# Shaping a minibinder for a DUF433 protein

A tryptophan on a helix, with arginines and lysines nearby, marks this site on a DUF433 domain-containing protein from Myxococcota. The binder is a helical miniprotein of 75 residues.

Target sequence: MSGRLPPVLVHHPHVEVRDDLLGGSPVVRGTRVPVRRLWAWHRKGVSVETLVKRYPTLGWAKVLGGLAFAYDNEELVEADLDRERALLEAEPERVPGRMDQTSLPFAKKPL

Starting binder: SLEEEERRLLAEERGNIAEMERLQREIDRLKAEIAAGGGSADLRLRLEFAKEAFIDVRFMNIIVKQRLRRVRAAM

Here is the predicted structure of the unmutated complex.
């Protein structure tokens, strides 16, 4: 019930979905870079060139491949973004040291 | 085995915590540079990238902790 994502509608060679990786989030194959992150930046208007510079281990083909997957599987990628928000809001921050997260109540609690 | 899986998950959790700490230091440094009057559009974009990288690792660690709980319950 709890966090299952919609199925992949259209498979792409540069994207994989694994149950044992990121809870089933689509990722760029061979990496831990989630497609949802490339998609979110893309929708904010960040250029593909800037994304390639930010994620240099991916290169042009894998960045473009991730975005193509998102366009073919928008419902899945948007659900993954919604799941991320929900999980972060539900889980108190437990990182050693303090981290300011604007979307979460943060108290200076000992861990 | 379940013991091997637990060891892998613990190692992953430790790695995620270390990565979050590194990203937090980068975020703090970028915020300080912006506050010191060096707040170019490029610098602000780099800060936003670092914040989102942190969120991705935190999300990953939430998933790792959930899997760890399941493995331990099965042991």
């Amino acid at each position: 019930m709890s966090g299952r994502l919609p199925p992949v509608l259209v498979h792409h060679p540069h994207v994989e979905v694994r149950d044992d990786l990121l809870g089933g989030s689509p990722v760029v194959r061979g990496t831990r870079v989630p497609v949802r992150r490339l998609w979110a930046w893309h929708r904010k208007g960040v250029s593909v060139e800037t994304l390639v510079k930010r994620y240099p281990t991916l290169g042009w083909a894998k960045v473009l491949g991730g975005l193509a997957f998102a366009y073919d599987n928008e419902e899945l990628v948007e659900a993954d973004l919604d799941r991320e928000r929900a999980l972060l809001e539900a889980e108190p921050e437990r990182v050693p040291g303090r981290m300011d997260q604007t979307s979460l109540p943060f108290a200076k609690k000992p861990l | 085995s379940l013991e091997e899986e637990e060891r892998r998950l613990l190692a992953e959790e430790r790695g995620n915590i270390a990565e979050m700490e590194r990203l937090q230091r980068e975020i703090d440094r970028l915020k300080a540079e912006i506050a010191a009057g060096g707040g170019s559009a490029d610098l602000r974009l780099r800060l936003e990238f670092a914040k989102e990288a942190f969120i991705d690792v935190r999300f990953m660690n939430i998933i790792v902790k959930q899997r760890l709980r399941r493995v331990r319950a099965a042991m």

All structures here are computed, and the effect of each replacement is inferred from a predicted interface rather than measured.

At the start, the binder's second helix makes most of the contacts. Its E48, F49 and E52 gather around that tryptophan, target W41. Binder D56 pairs with target R36 and R37, while binder F59 and I62 rest on the target helix bearing L87. Each candidate is made from the incumbent, the best design so far, and compared with it.

## 1. E52F

What happens when a glutamate beside target W41 becomes phenylalanine?

Result: The candidate is predicted to bind far more tightly and becomes the incumbent. Position 52 gives up a salt bridge with target R37, but still lies against R37 and W41 and now reaches target P105 and F106. Binder D42 also gains a salt bridge with target R54. The ring's broader nonpolar contact probably outweighs the lost charge pair.

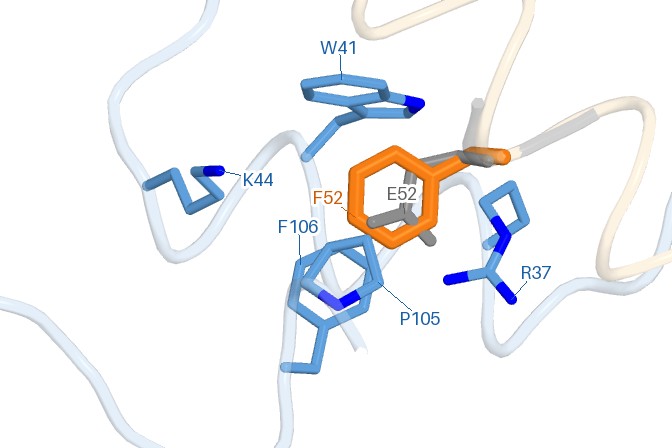
E52F, with the old side chain gray, the new one orange, and target R37, W41, P105 and F106 blue. Each close-up shows one of several predicted models, with close polar atoms joined by dashes; some don't hold up in repeat predictions, and the text doesn't count them.

## 2. F52G

How does the same position fare as glycine?

Result: It ranks lower, so F52 stays. Glycine only grazes target R37 and loses W41, P105 and F106. The missing packing is the likely cost, although glycine also tends to destabilize helices.

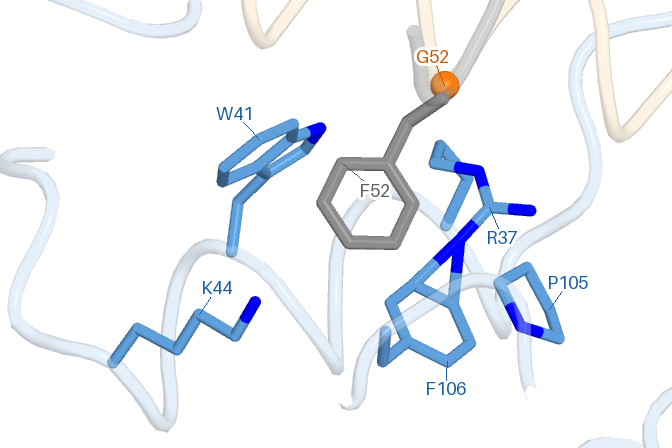
F52G beside target R37, W41, P105 and F106.

## 3. Q24W

What does tryptophan do in place of a glutamine on the first helix?

Result: Predicted binding is essentially unchanged, and Q24 is retained. The glutamine brushes target R98 and M99, whereas tryptophan settles against M99. Binder I55 gains contact with target P110, but binder E48 leaves target W41, so gains and losses may cancel.

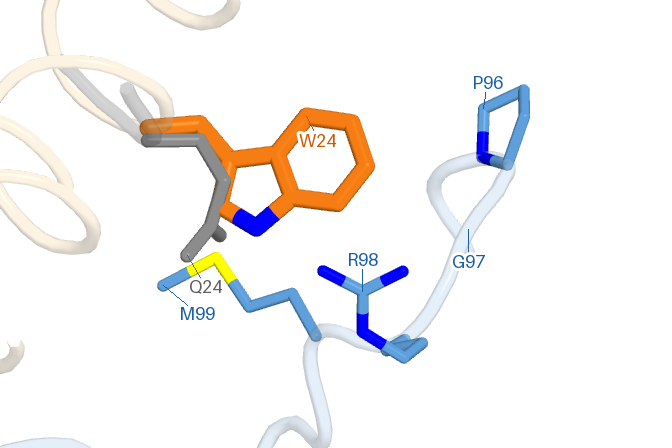
Q24W near target R98 and M99.

## 4. L45Q, E48D and F52H

What follows from three replacements along the helix face nearest target W41?

Result: Predicted binding is improved, and all three carry forward. Where L45 only skims target W41 and T50, Q45 hydrogen-bonds to target R54. D48 keeps the W41 contact and adds a salt bridge with target K44. H52 holds target R37 and W41 but loses P105 and F106. Binder D42 also pairs with target K53. The new polar contacts plausibly help, though this candidate alone cannot divide the credit.

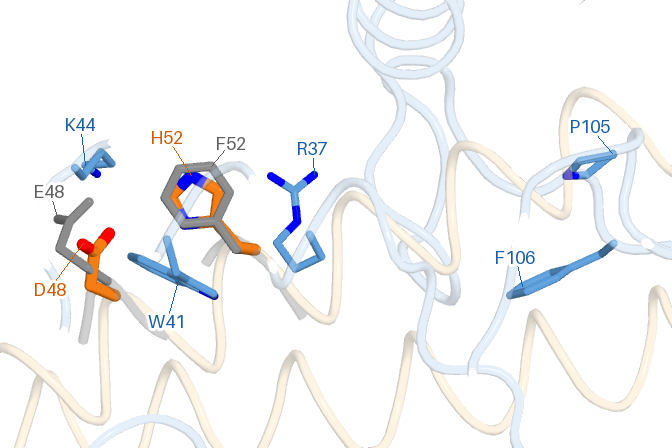
F52H and E48D with target R37, W41, K44, P105 and F106.

## 5. Q45L

What if position 45 alone returns to leucine?

Result: This version is predicted to bind more weakly, so Q45 remains. Leucine cannot hydrogen-bond to target R54 and scarcely reaches T50, and the bridge from binder D42 to target K53 disappears. New contacts from binder E12 and R67 do not compensate. The reversal isolates a benefit of glutamine, probably its polar contact with the arginine.

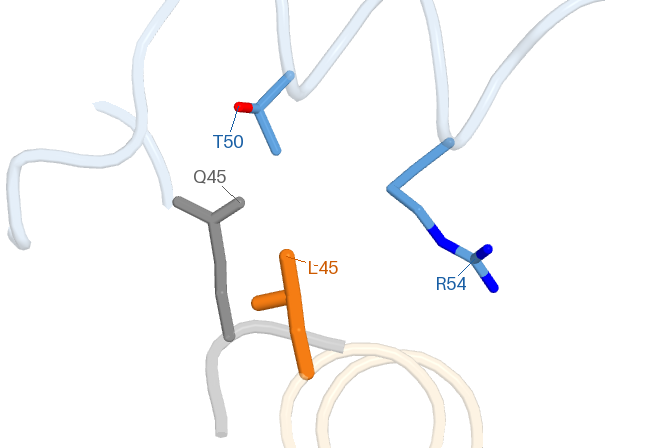
Q45L next to target T50 and R54.

## 6. N16W, M60I and I62Y

How do two new aromatic rings and an isoleucine, spread over both helices, affect the design?

Result: The candidate ranks far lower and is set aside. W16 leans on target R32 in place of the asparagine's hydrogen bond, and I60 keeps target L22 while adding R32. Y62 meets target R94, abandoning the isoleucine's seat on L87, L88 and E91. The binder shifts, and its R58 loses target L88. Leaving the leucine patch may matter, but no replacement is isolated.

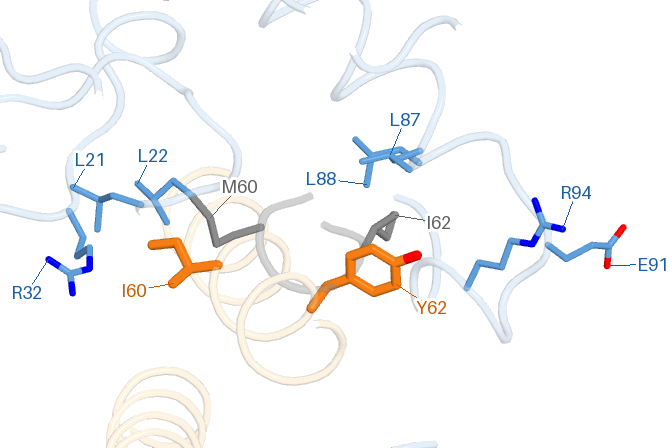
I62Y and M60I among target L22, R32, L87, L88, E91 and R94.

## 7. F49W, F54I and F59R

What comes of exchanging three phenylalanines on the second helix?

Result: Predicted binding is greatly reduced, and the incumbent stands. In the incumbent, F49 nestles among target W41, L51, R54 and Y55, F59 lies against target R36, R83, E84 and L87, and F54 has no consistent partner. The candidate cannot be placed reliably, so its contacts are unknown. Crowding at 49 or a positive charge near the arginines around 59 could be responsible.

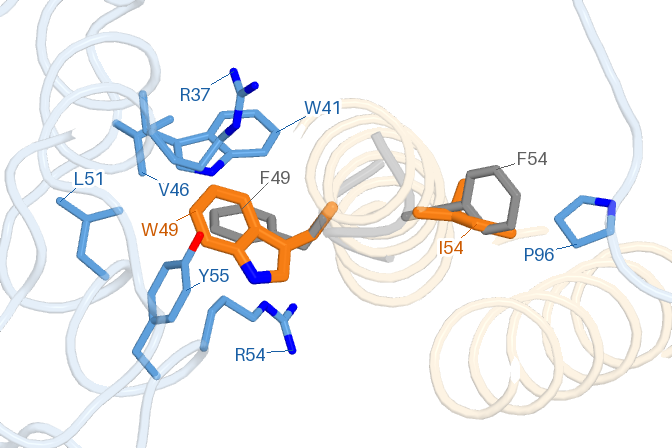
F49W and F54I laid onto the earlier design's pose, with target W41, L51, R54, Y55 and P96.

## 8. D42A, Q45A and F49R

What happens with two alanines and an arginine at positions facing target R54?

Result: The design ranks far lower, with no dependable binding arrangement, and is dropped. The alanines remove the groups that bridge D42 to target K53 and R54 and hydrogen-bond Q45 to that arginine. R49 puts a positive charge in the phenylalanine's largely nonpolar niche. Any of these could contribute.

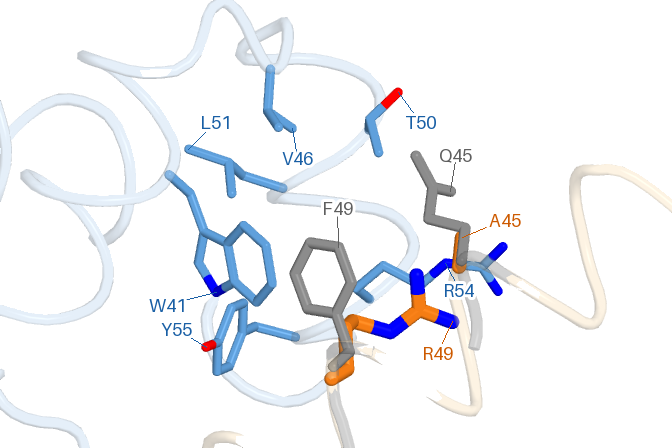
F49R and Q45A overlaid on the earlier design's pose, with target W41, T50, L51, R54 and Y55.

## 9. E21L

Does leucine in place of a first-helix glutamate make a difference?

Result: The ranking is about level, and E21 stays. Glutamate has no lasting target contact, and leucine merely grazes target P96. A few contacts rearrange elsewhere, but the position appears peripheral.

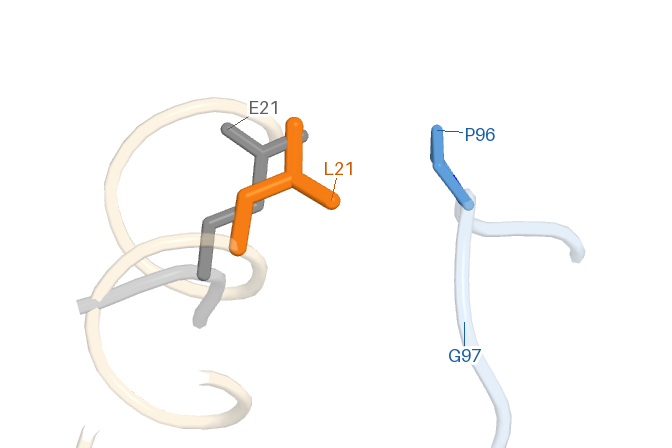
E21L near target P96 and G97.

## 10. R46M, F49I and I62R

What if one arginine is removed, another introduced, and F49 becomes isoleucine?

Result: Much weaker binding is predicted, and none of the replacements is kept. R46 lies against target R54 despite their like charges, so methionine might ease repulsion. However, I49 lacks the ring that meets target W41 and Y55, and R62 brings charge to target L87 and L88. With no trustworthy placement for the candidate, these explanations remain tentative.

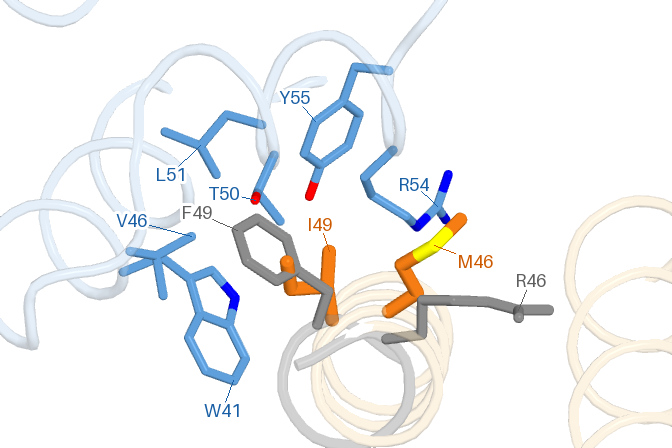
F49I and R46M with target W41, L51, R54 and Y55.

## 11. D42W

How does tryptophan compare with aspartate near the start of the second helix?

Result: It ranks far lower, leaving D42 in place. Aspartate forms salt bridges with target K53 and R54, plus a backbone hydrogen bond to the latter, while tryptophan hardly reaches that arginine. Binder E12 and R67 gain contacts without making up the loss. This basic patch seems to favor a negative charge over bulk.

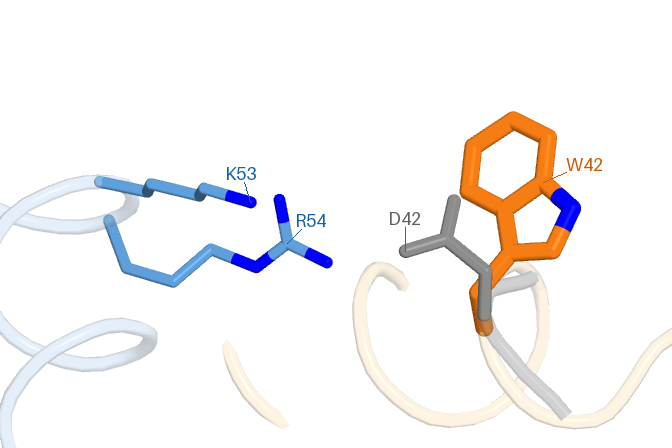
D42W beside target K53 and R54.

## 12. I63D

What does aspartate do in place of an isoleucine farther along that helix?

Result: Predicted binding falls sharply, and I63 is retained. Isoleucine rests on target L87, whereas aspartate contacts target L22 and hydrogen-bonds to its backbone. Binder F59 also loses target R83. The new bond probably cannot repay the lost packing and the cost of stripping water from a charge among leucines.

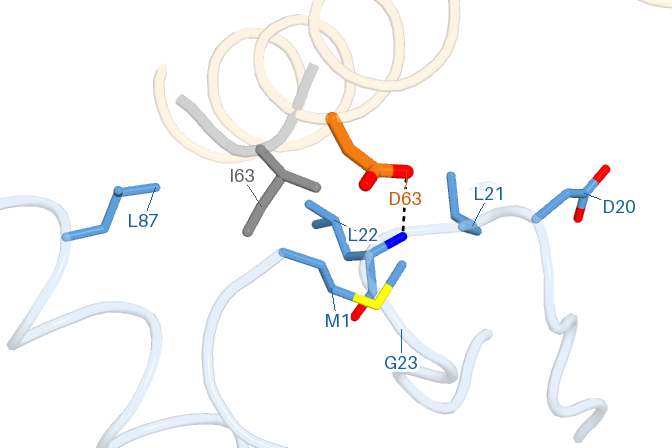
I63D with target L21, L22, G23 and L87.

## 13. F49Y, D56Q and I63M

How do tyrosine, glutamine and methionine fare together on the contact face?

Result: The candidate ranks far below the incumbent and is discarded. Y49 adds a hydroxyl to the ring beside target L51 and Y55, Q56 removes the charge paired with target R36 and R37, and M63 reshapes the side chain facing target L87. The modelled complex is too uncertain to show new contacts, and the three effects cannot be separated.

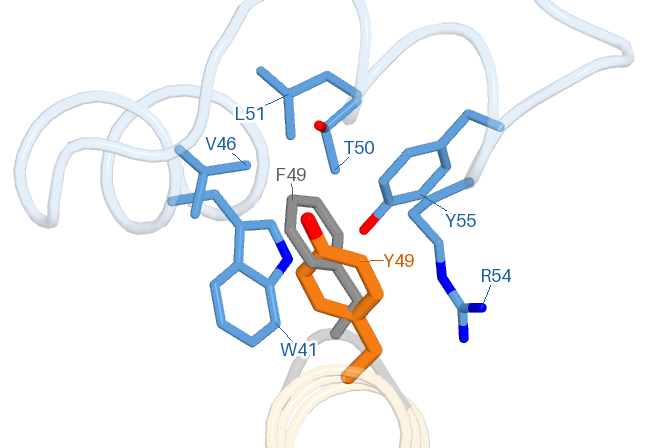
F49Y among target W41, L51, R54 and Y55.

## 14. D56H

What happens when position 56 alone changes to histidine?

Result: The design is predicted to bind far more weakly, with no reliable placement, so D56 stays. Aspartate sits against target P34 and bridges to R36 and R37, despite the like charge of target E84 nearby. Histidine is larger and mostly neutral, so it probably cannot satisfy these arginines. The same loss of charge may contribute in candidate 13.

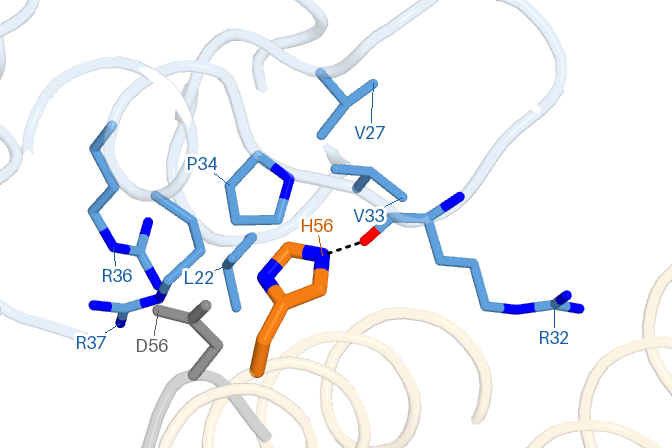
D56H near target P34, R36 and R37.

## 15. D48Y

How does tyrosine serve in place of the aspartate beside target W41?

Result: Predicted binding is much reduced, and D48 remains. Aspartate lies against target W41 and pairs with K44, while tyrosine loses the salt bridge and only skims W41. The binder moves, separating its H52, R58 and I62 from target R37, L88 and L87, respectively. The ring seems to fit poorly where either acidic residue can sit.

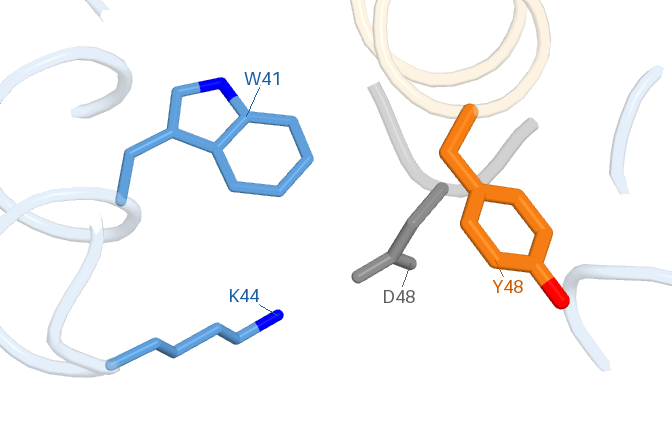
D48Y beside target W41 and K44.

## 16. F54R

What does arginine do in place of the binder's phenylalanine at 54?

Result: The candidate ranks higher and becomes the incumbent. F54 has no consistent target contact, but the new arginine forms a salt bridge with target E93. Binder R58 also pairs with E93, and binder R67 hydrogen-bonds to the backbone of target D20. Matching the charge of the acidic loop around E93 probably explains the gain.

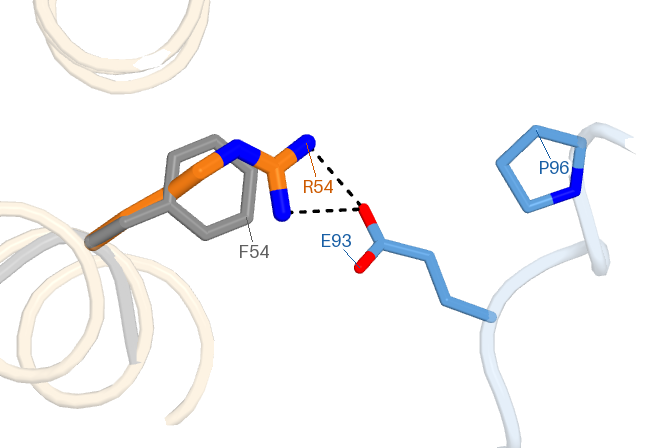
F54R with target E93 and P96.

## What does this target want from a binder?

The best design overall is candidate 16, which carries L45Q, E48D, E52H and F54R relative to the start and ranks far above it.

Final binder: SLEEEERRLLAEERGNIAEMERLQREIDRLKAEIAAGGGSADLRQRLDFAKHARIDVRFMNIIVKQRLRRVRAAM

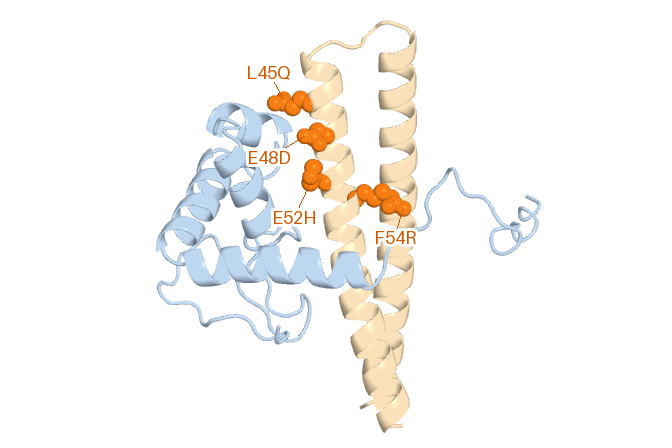
The whole final complex, with the target pale blue, the binder pale orange, and side chains that differ from the start as orange spheres.

The predictions favor one main contact helix that alternates matched charges with nonpolar packing. Binder positions 42 and 56 suit aspartate, the first facing target K53 and R54, the second target R36 and R37. Position 45 prefers a hydrogen-bonding glutamine to leucine. Position 48 suits a small acidic residue against target W41, although its bridge to K44 is absent from the final model. Arginines at binder 54 and 58 complement target E93.

For packing, the predictions favor a ring at 52, either phenylalanine or histidine, against target R37 and W41, and isoleucine at 63 near the target's leucines. Binder F49, F59 and I62 also look worth keeping, though they change only alongside other residues.

The replacements to avoid, by these predictions, are those that trade the acids at 42, 48 or 56 for rings, strip the side chain from 52, or put a negative charge at 63. Extra nonpolar bulk at 21 or 24 brings no clear predicted benefit.